# Editing a minibinder against the copper chaperone PCu(A)C

The target was the copper chaperone PCu(A)C from Betaproteobacteria.

Target sequence: MKRNTLLNTLLAALVGFGLSSMAQAQNAKVGSMQIENAYTRATVPGQQVAGGFMKIENKGAADQLISASSPVSGEVQLHEMAMEGNVMKMRQVKDIPVPAGGAIELKPGGLHLMFMNIKVPLTAGQTVPVKLKFAKAGEVEVKMPVNAMGNPGAGHGGAMKH

Starting binder sequence: DDDDDVRIIRLTARDAARNETIEFEIRRRGDDQELTVIVEDANGEKRTFEFKIKNLSDADLFYIARFMLEQQ

All structures and binding outcomes here were predicted from modeled complexes, not measured.

## Q71S

Relative to the starting design, Q71S gave a better predicted binder and became the baseline. Q71, on the binder's helix, had rested against target M81. Serine kept that contact and added target P108, while binder F49 lost touch with target M81. The shorter side chain may have let this end of the helix sit more snugly.

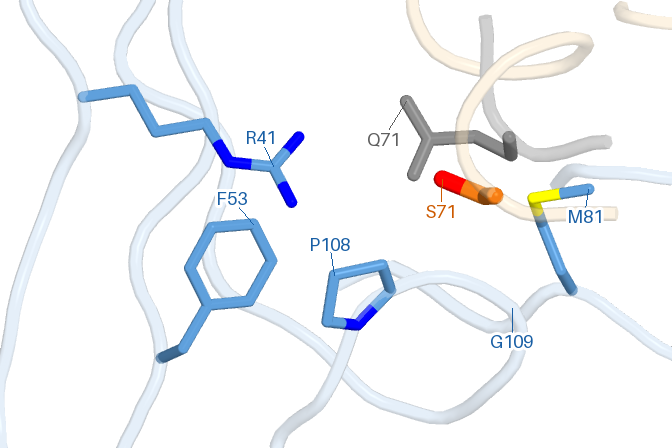
Q71S, with the old side chain in gray, the new one in orange, and target R41, F53, M81, P108 and G109 in blue. Throughout, dashed lines are the polar contacts of just the one model drawn; the text counts only contacts that most of the models share.

## E50V+K52W+Y63T+S71N

With E50V+K52W+Y63T+S71N, predicted affinity dropped far below the baseline, and the edits were discarded. Binder E50, on strand 4, had formed backbone hydrogen bonds with target M88 and M90, whereas binder K52 only grazed that M90. On the helix, Y63 had covered target V44, G46 and Q47, and binder S71 had met target M81 and P108. The variant could not be placed reliably on the target, so the loss could not be traced to one edit.

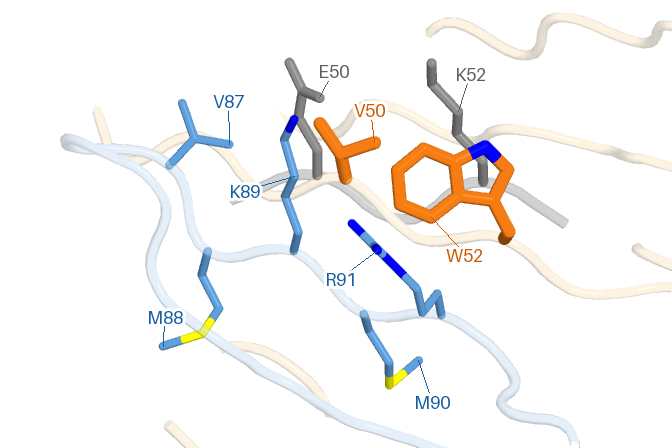
E50V and K52W beside target V87, M88, K89, M90 and R91.

## A17L+Y63T

A17L+Y63T weakened the modeled association relative to the baseline and was not kept. Binder loop position 17 made no stable target contact as either residue. At binder position 63, threonine retained target Q47 and picked up V49 but lost V44 and G46, and the binder shifted. A small side chain probably could not cover this target loop as the ring had, although Y63T was not tested alone.

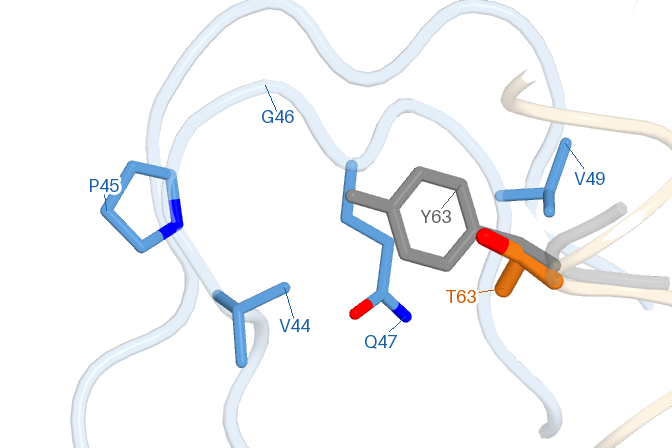
Y63T with target V44, P45, G46, Q47 and V49.

## A17L+M68G

The A17L+M68G variant was predicted to bind far less strongly than the baseline, which stayed in place. Binder A17 had no lasting contact, but M68 on the helix had nestled against target M81 and M90. No dependable pose emerged for the variant. Glycine removes a hydrophobic side chain and tends to destabilize helices, so it was a plausible cause, though A17L could have contributed.

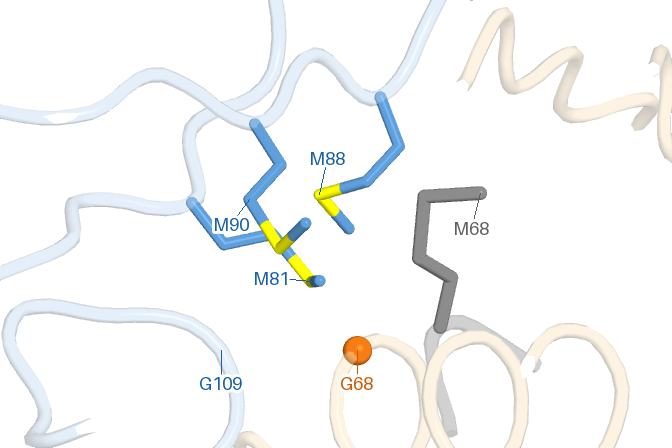
M68G near target M81, M88, M90 and G109.

## A17Y+E50D

A17Y+E50D left a much weaker predicted binder than the baseline and was dropped. Unlike binder A17, E50 had been firmly in the interface, lying against target V87 and K89 while its backbone paired with the target strand. Aspartate is shorter and less suited to strands, which may have disturbed that pairing. With two edits and no trustworthy pose, this remained an inference.

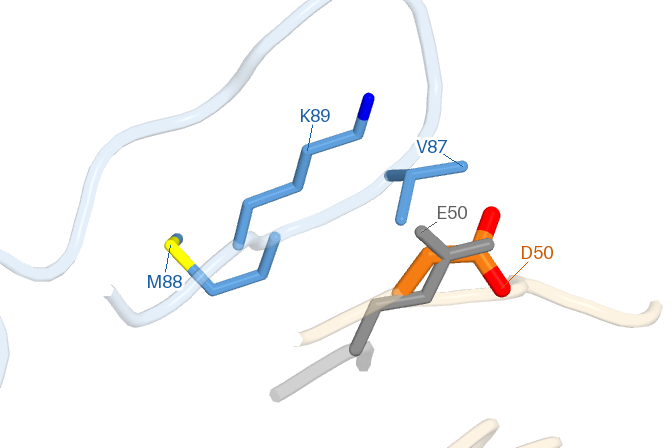
E50D laid onto the earlier design's pose, with target V87, M88 and K89.

## D15H+M68V

Modeling D15H+M68V suggested much poorer binding, so the baseline stood. Binder D15, on strand 1, had only brushed target H156, while binder M68 had engaged target M81 and M90. The variant's placement was uncertain. Valine is short and branches near the backbone, so it may have lacked the reach to meet those methionines, but its effect was not separated from that of D15H.

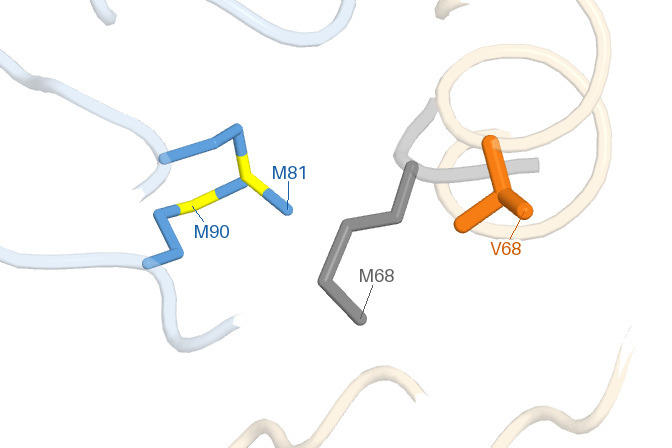
M68V with target M81 and M90.

## I53V+L56F

Relative to the baseline, I53V+L56F made a far poorer predicted binder and was rejected. Binder position 53, on strand 4, lost a faint contact with target Q77. In the following loop, F56 kept leucine's contact with target M116 and added V49.

The pose moved: binder S57 hydrogen-bonded to the backbone of target G46, and binder A59 met target G46 and Q47. Meanwhile, binder F51 lost target H79, and binder Y63 lost target V44 and G46. The bulkier ring may have pushed the binder into a less favorable position despite the new contacts.

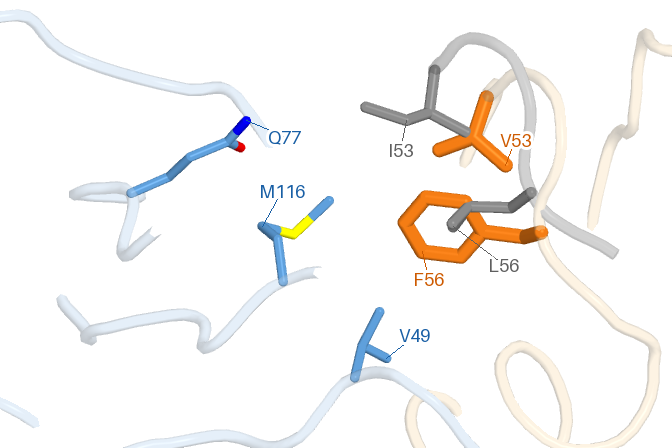
L56F and I53V with target V49, Q77 and M116.

## F24M+I64F

Computed affinity fell steeply with F24M+I64F, and the baseline was retained. Binder F24, on strand 2, had no persistent target contact, whereas I64 on the helix had fitted against target V49, M90 and M114. The variant had no convincing pose. Phenylalanine may have crowded this hydrophobic patch, or F24M may have disturbed the binder's own fold.

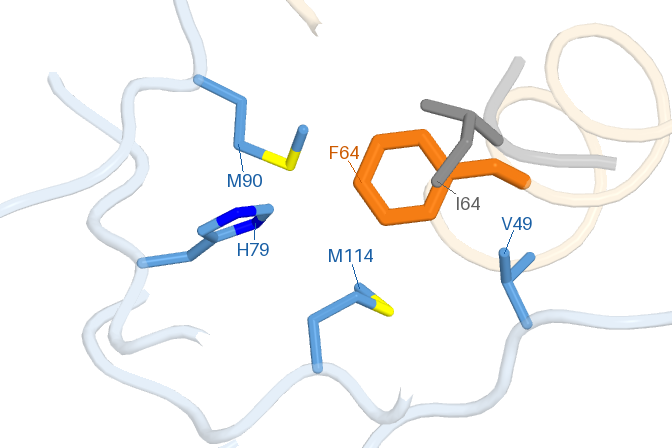
I64F among target V49, H79, M90 and M114.

## F51T+D60N

F51T+D60N strengthened the predicted association relative to the baseline, and both edits were carried forward with Q71S. On binder strand 4, F51 had lain against target H79 and M90. Threonine gave up the histidine but stayed against the methionine and hydrogen-bonded to its backbone.

On the binder's helix, D60 had touched target V49. Asparagine instead lay against target Q48 and hydrogen-bonded to both its backbone and side chain, consistent with an amide's ability to donate as well as accept hydrogen bonds. Binder L56 also gained target V49. The new polar contacts probably helped, but neither edit could be credited alone.

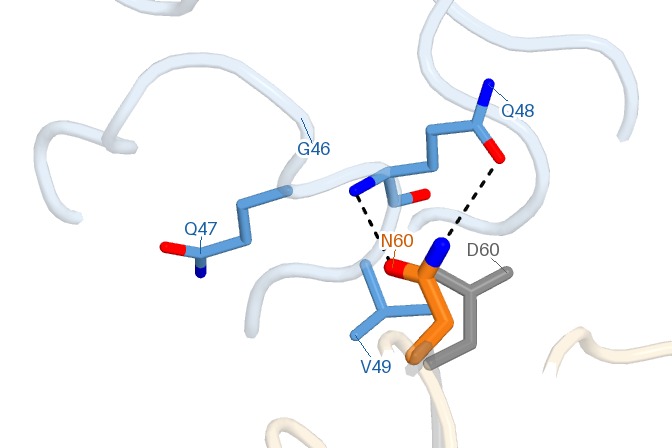
D60N beside target G46, Q47, Q48 and V49.

## F49V+Y63T+I64L+R66L

In the model, F49V+Y63T+I64L+R66L seemed to bind far less strongly than the new baseline, and it was set aside. Binder position 49 still met target M88, and binder position 64 still met target V49, M90 and M114. Y63T lost target V44, and R66L lost a marginal contact with target N151.

A salt bridge appeared between binder E70 and target R41, as did a backbone hydrogen bond between binder S71 and target G109. These gains may have been outweighed by the removal of two aromatic rings.

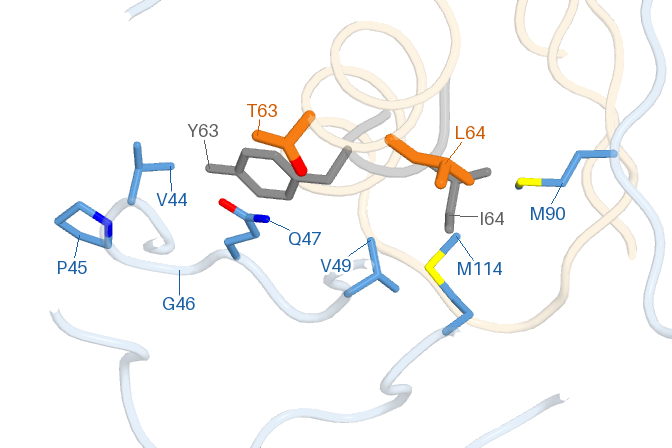
Y63T and I64L with target residues including V44, Q47, V49, M90 and M114.

## E50Q+N60Q+Y63M+F67G

E50Q+N60Q+Y63M+F67G left the design a far weaker predicted binder, and the baseline did not change. Binder E50 had paired with the target strand, while binder N60 and Y63 had held the target loop at Q48, Q47 and V44. Binder F67 had spanned target G51, F53, M90, H112 and M114. Removing that ring was a likely source of harm, but the variant yielded no reliable complex in which to check this.

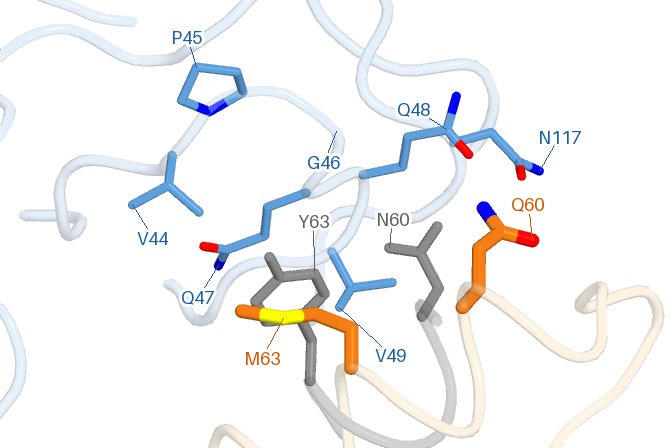
Y63M and N60Q laid onto the earlier design's pose, with target residues including V44, G46, Q47 and Q48.

## F49V

The calculation for F49V pointed to much poorer binding than the baseline, and the edit was not adopted. Valine on binder strand 4 still touched target M88, but the pose changed. Binder E50 gained a salt bridge to target K89, binder K52 a backbone hydrogen bond to target M90, and binder N60 a contact with target V49.

However, binder L56 came away from target V49 and M116, and binder I64 from target M114. The larger side chain at binder position 49 apparently helped keep the hydrophobic face seated, and extra polar contacts did not compensate.

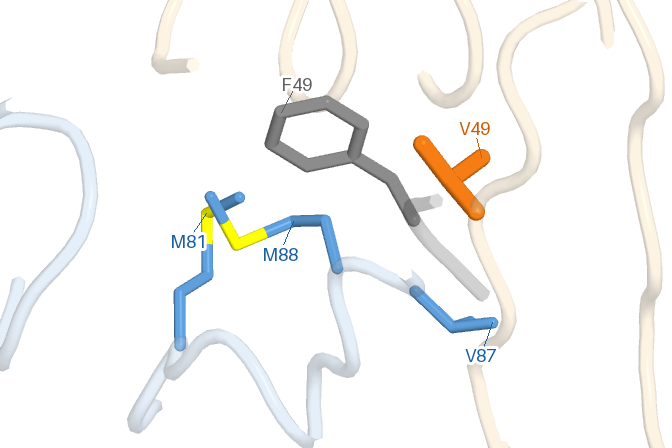
F49V with target M81, V87 and M88.

## Q33A+E70D

Compared with the baseline, Q33A+E70D produced a poorer predicted binder and was discarded. Binder position 33, on strand 3, had no consistent target contact before or after. Near the end of the helix, E70 had touched target N151, a contact that aspartate lost, and binder L56 also lost target V49. The shorter acid may have lacked the necessary reach, though an indirect effect of Q33A remained possible.

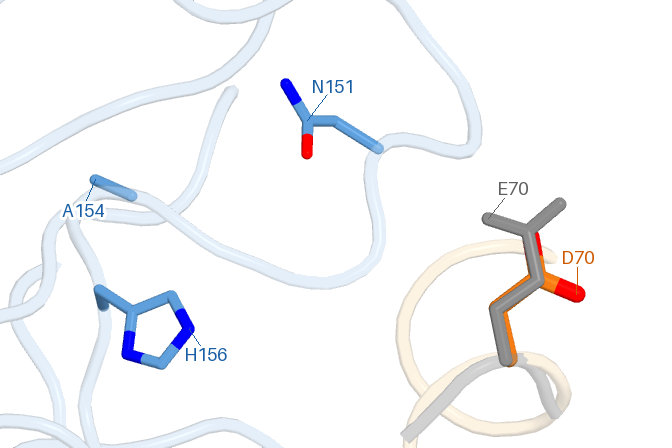
E70D near target N151, A154 and H156.

## E50W+N60H+Y63W+M68Y

For E50W+N60H+Y63W+M68Y, expected affinity was sharply down from the baseline, and none of the edits was kept. The old side chains had all met the target: binder E50 at target V87, binder N60 at target Q48, binder Y63 at target V44 and Q47, and binder M68 at target M81 and M90. Larger aromatic replacements may have overfilled the interface, but no pose was certain enough to show where.

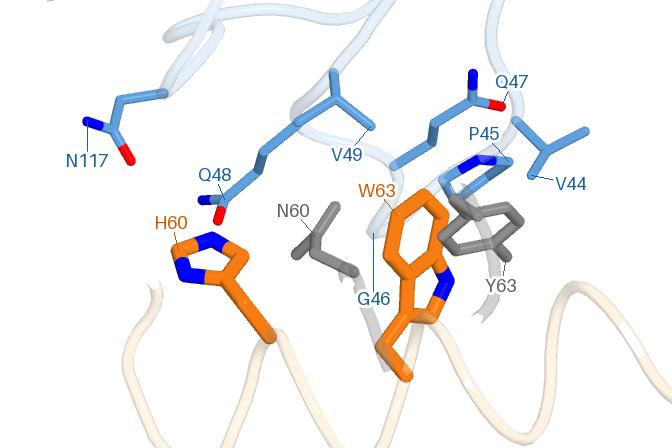
Y63W and N60H laid onto the earlier design's pose, with target residues including V44, Q47, Q48 and V49.

## R18H+F49S+K52A+F67L

R18H+F49S+K52A+F67L greatly weakened the computed association, leaving the baseline in place. Binder loop position 18 still had no stable contact, and binder position 52 still only skimmed target M90. Serine at binder position 49 merely grazed target M81, V87 and M88, while leucine at 67 retained only target M114 from the ring's broad footprint. The binder moved, and its E70 formed a salt bridge with target R41. Lost hydrophobic coverage was the likeliest explanation.

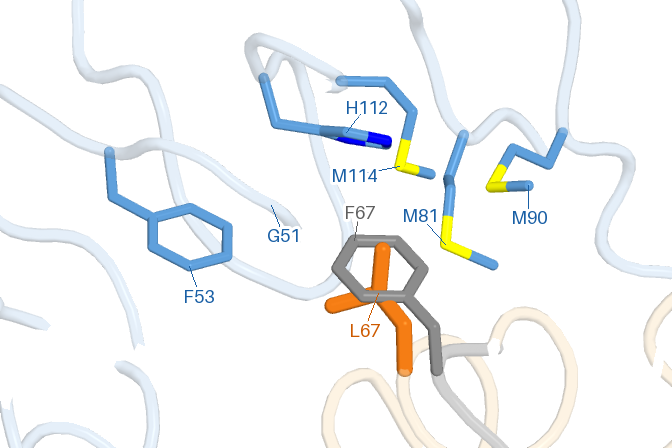
F67L among target G51, F53, M81, M90, H112 and M114.

## R18N+F49L+L56I+I64V

The R18N+F49L+L56I+I64V variant was predicted to bind about as strongly as the baseline and did not replace it. Binder position 18 again made no lasting contact, and leucine at 49 kept target M88. Binder I56 only brushed target V49 and M116, while binder V64 kept target V49 but lost M90 and M114.

The contacts did not explain why this thinner interface cost so little. The contrast with F49V suggested that leucine was long enough to stand in for the ring, at least alongside these edits.

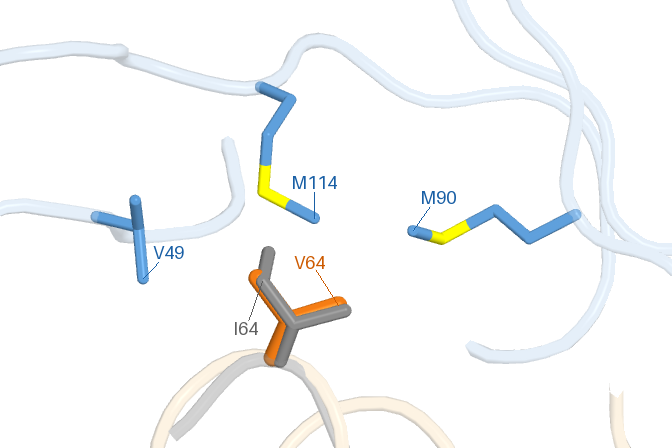
I64V with target V49, M90 and M114.

## M68I

M68I left a weaker predicted binder than the baseline and was rejected. Methionine on the binder's helix had sat against target M81 and M90, but isoleucine hardly reached either. This isolated edit suggested that hydrophobicity alone was insufficient here, and that methionine's long, flexible shape mattered. That reading also fitted the designs carrying glycine, valine or tyrosine at this position.

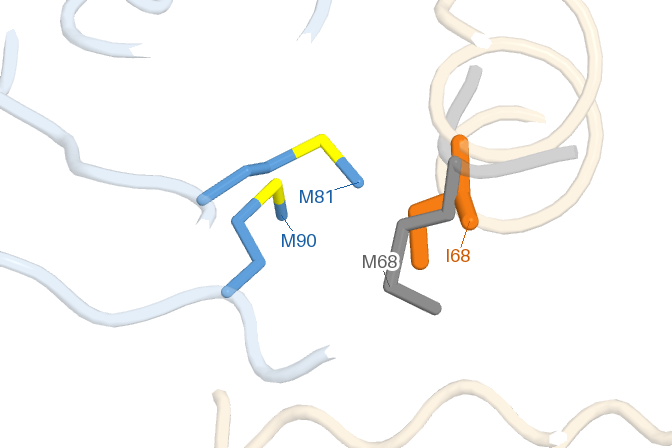
M68I beside target M81 and M90.

## I38V+E45N+I53Q+A59E

Modeling I38V+E45N+I53Q+A59E suggested better binding than the baseline, and all four edits were carried forward. Binder positions 38 and 45, on strands 3 and 4, had no sustained target contact in either form. Binder I53 had lightly touched target M90 and M116, and glutamine added an equally light touch on target H79.

On the helix, E59 reached target G46, where alanine had made no stable contact, and binder N60 gained a hydrogen bond to that glycine's backbone. A closer hold on the target loop may explain the gain, but no edit was isolated.

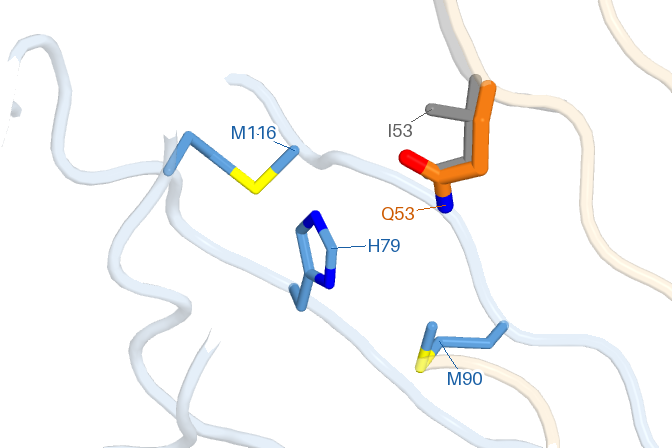
I53Q with target H79, M90 and M116.

## R27E

Relative to the updated baseline, R27E gave a roughly equivalent predicted binder and was not kept. Neither arginine nor glutamate at this position on binder strand 2 made a stable target contact, which probably explained why reversing the charge mattered little.

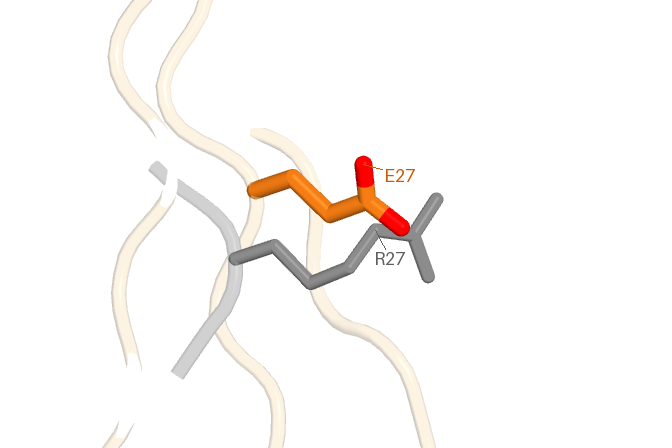
R27E, with no target residue close enough to be drawn.

## Final design: I38V+E45N+F51T+I53Q+A59E+D60N+Q71S

The best design overall combined Q71S, F51T+D60N and I38V+E45N+I53Q+A59E. It was predicted to bind far better than the starting design, and its interface was modeled with confidence.

Final binder sequence: DDDDDVRIIRLTARDAARNETIEFEIRRRGDDQELTVVVEDANGNKRTFETKQKNLSDENLFYIARFMLESQ

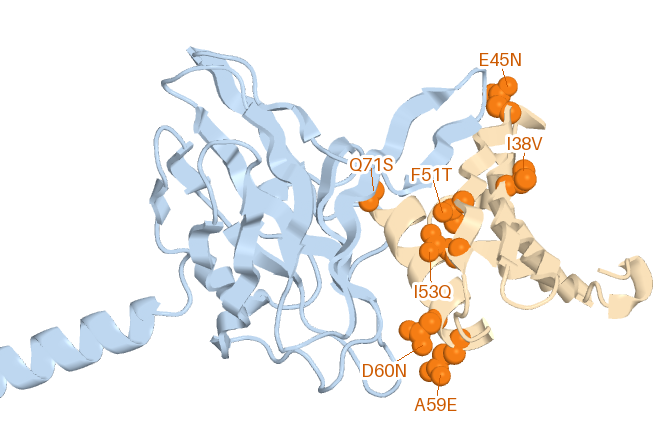
The whole final complex, with the target in pale blue, the binder in pale orange, and side chains that differ from the start as orange spheres.

## What the predictions favored against this target

The predictions favored a binder strand paired with the target strand at M88 and M90. Binder T48 and E50 supplied backbone hydrogen bonds, and T51 added another through its small polar side chain. Binder position 49 called for a sizable hydrophobic residue against target M81 and M88: phenylalanine, or perhaps leucine, but not valine.

Beside the strand, the binder's helix covered a methionine-rich surface. The favored residues were aromatic F67 over target G51, F53, M90, H112 and M114, flexible M68 against target M81 and M90, and small S71 next to target P108. Binder positions 56 and 64 suited moderate aliphatic side chains, and designs with phenylalanine at either fared much worse.

At the edges, the favored binder placed the Y63 ring on target V44 and Q47, the N60 amide by the backbone of target G46 and Q48, and E59 against target G46. Its E70 formed a salt bridge with target R41, although that bridge also appeared in much poorer designs.

The predictions argued against shrinking binder Y63 or F67, replacing M68, shortening E50 or E70, and trading hydrophobic fit for extra polar contacts. Single edits supported the preferences at binder positions 49, 68 and 71, while the rest were inferred from contacts and combined edits.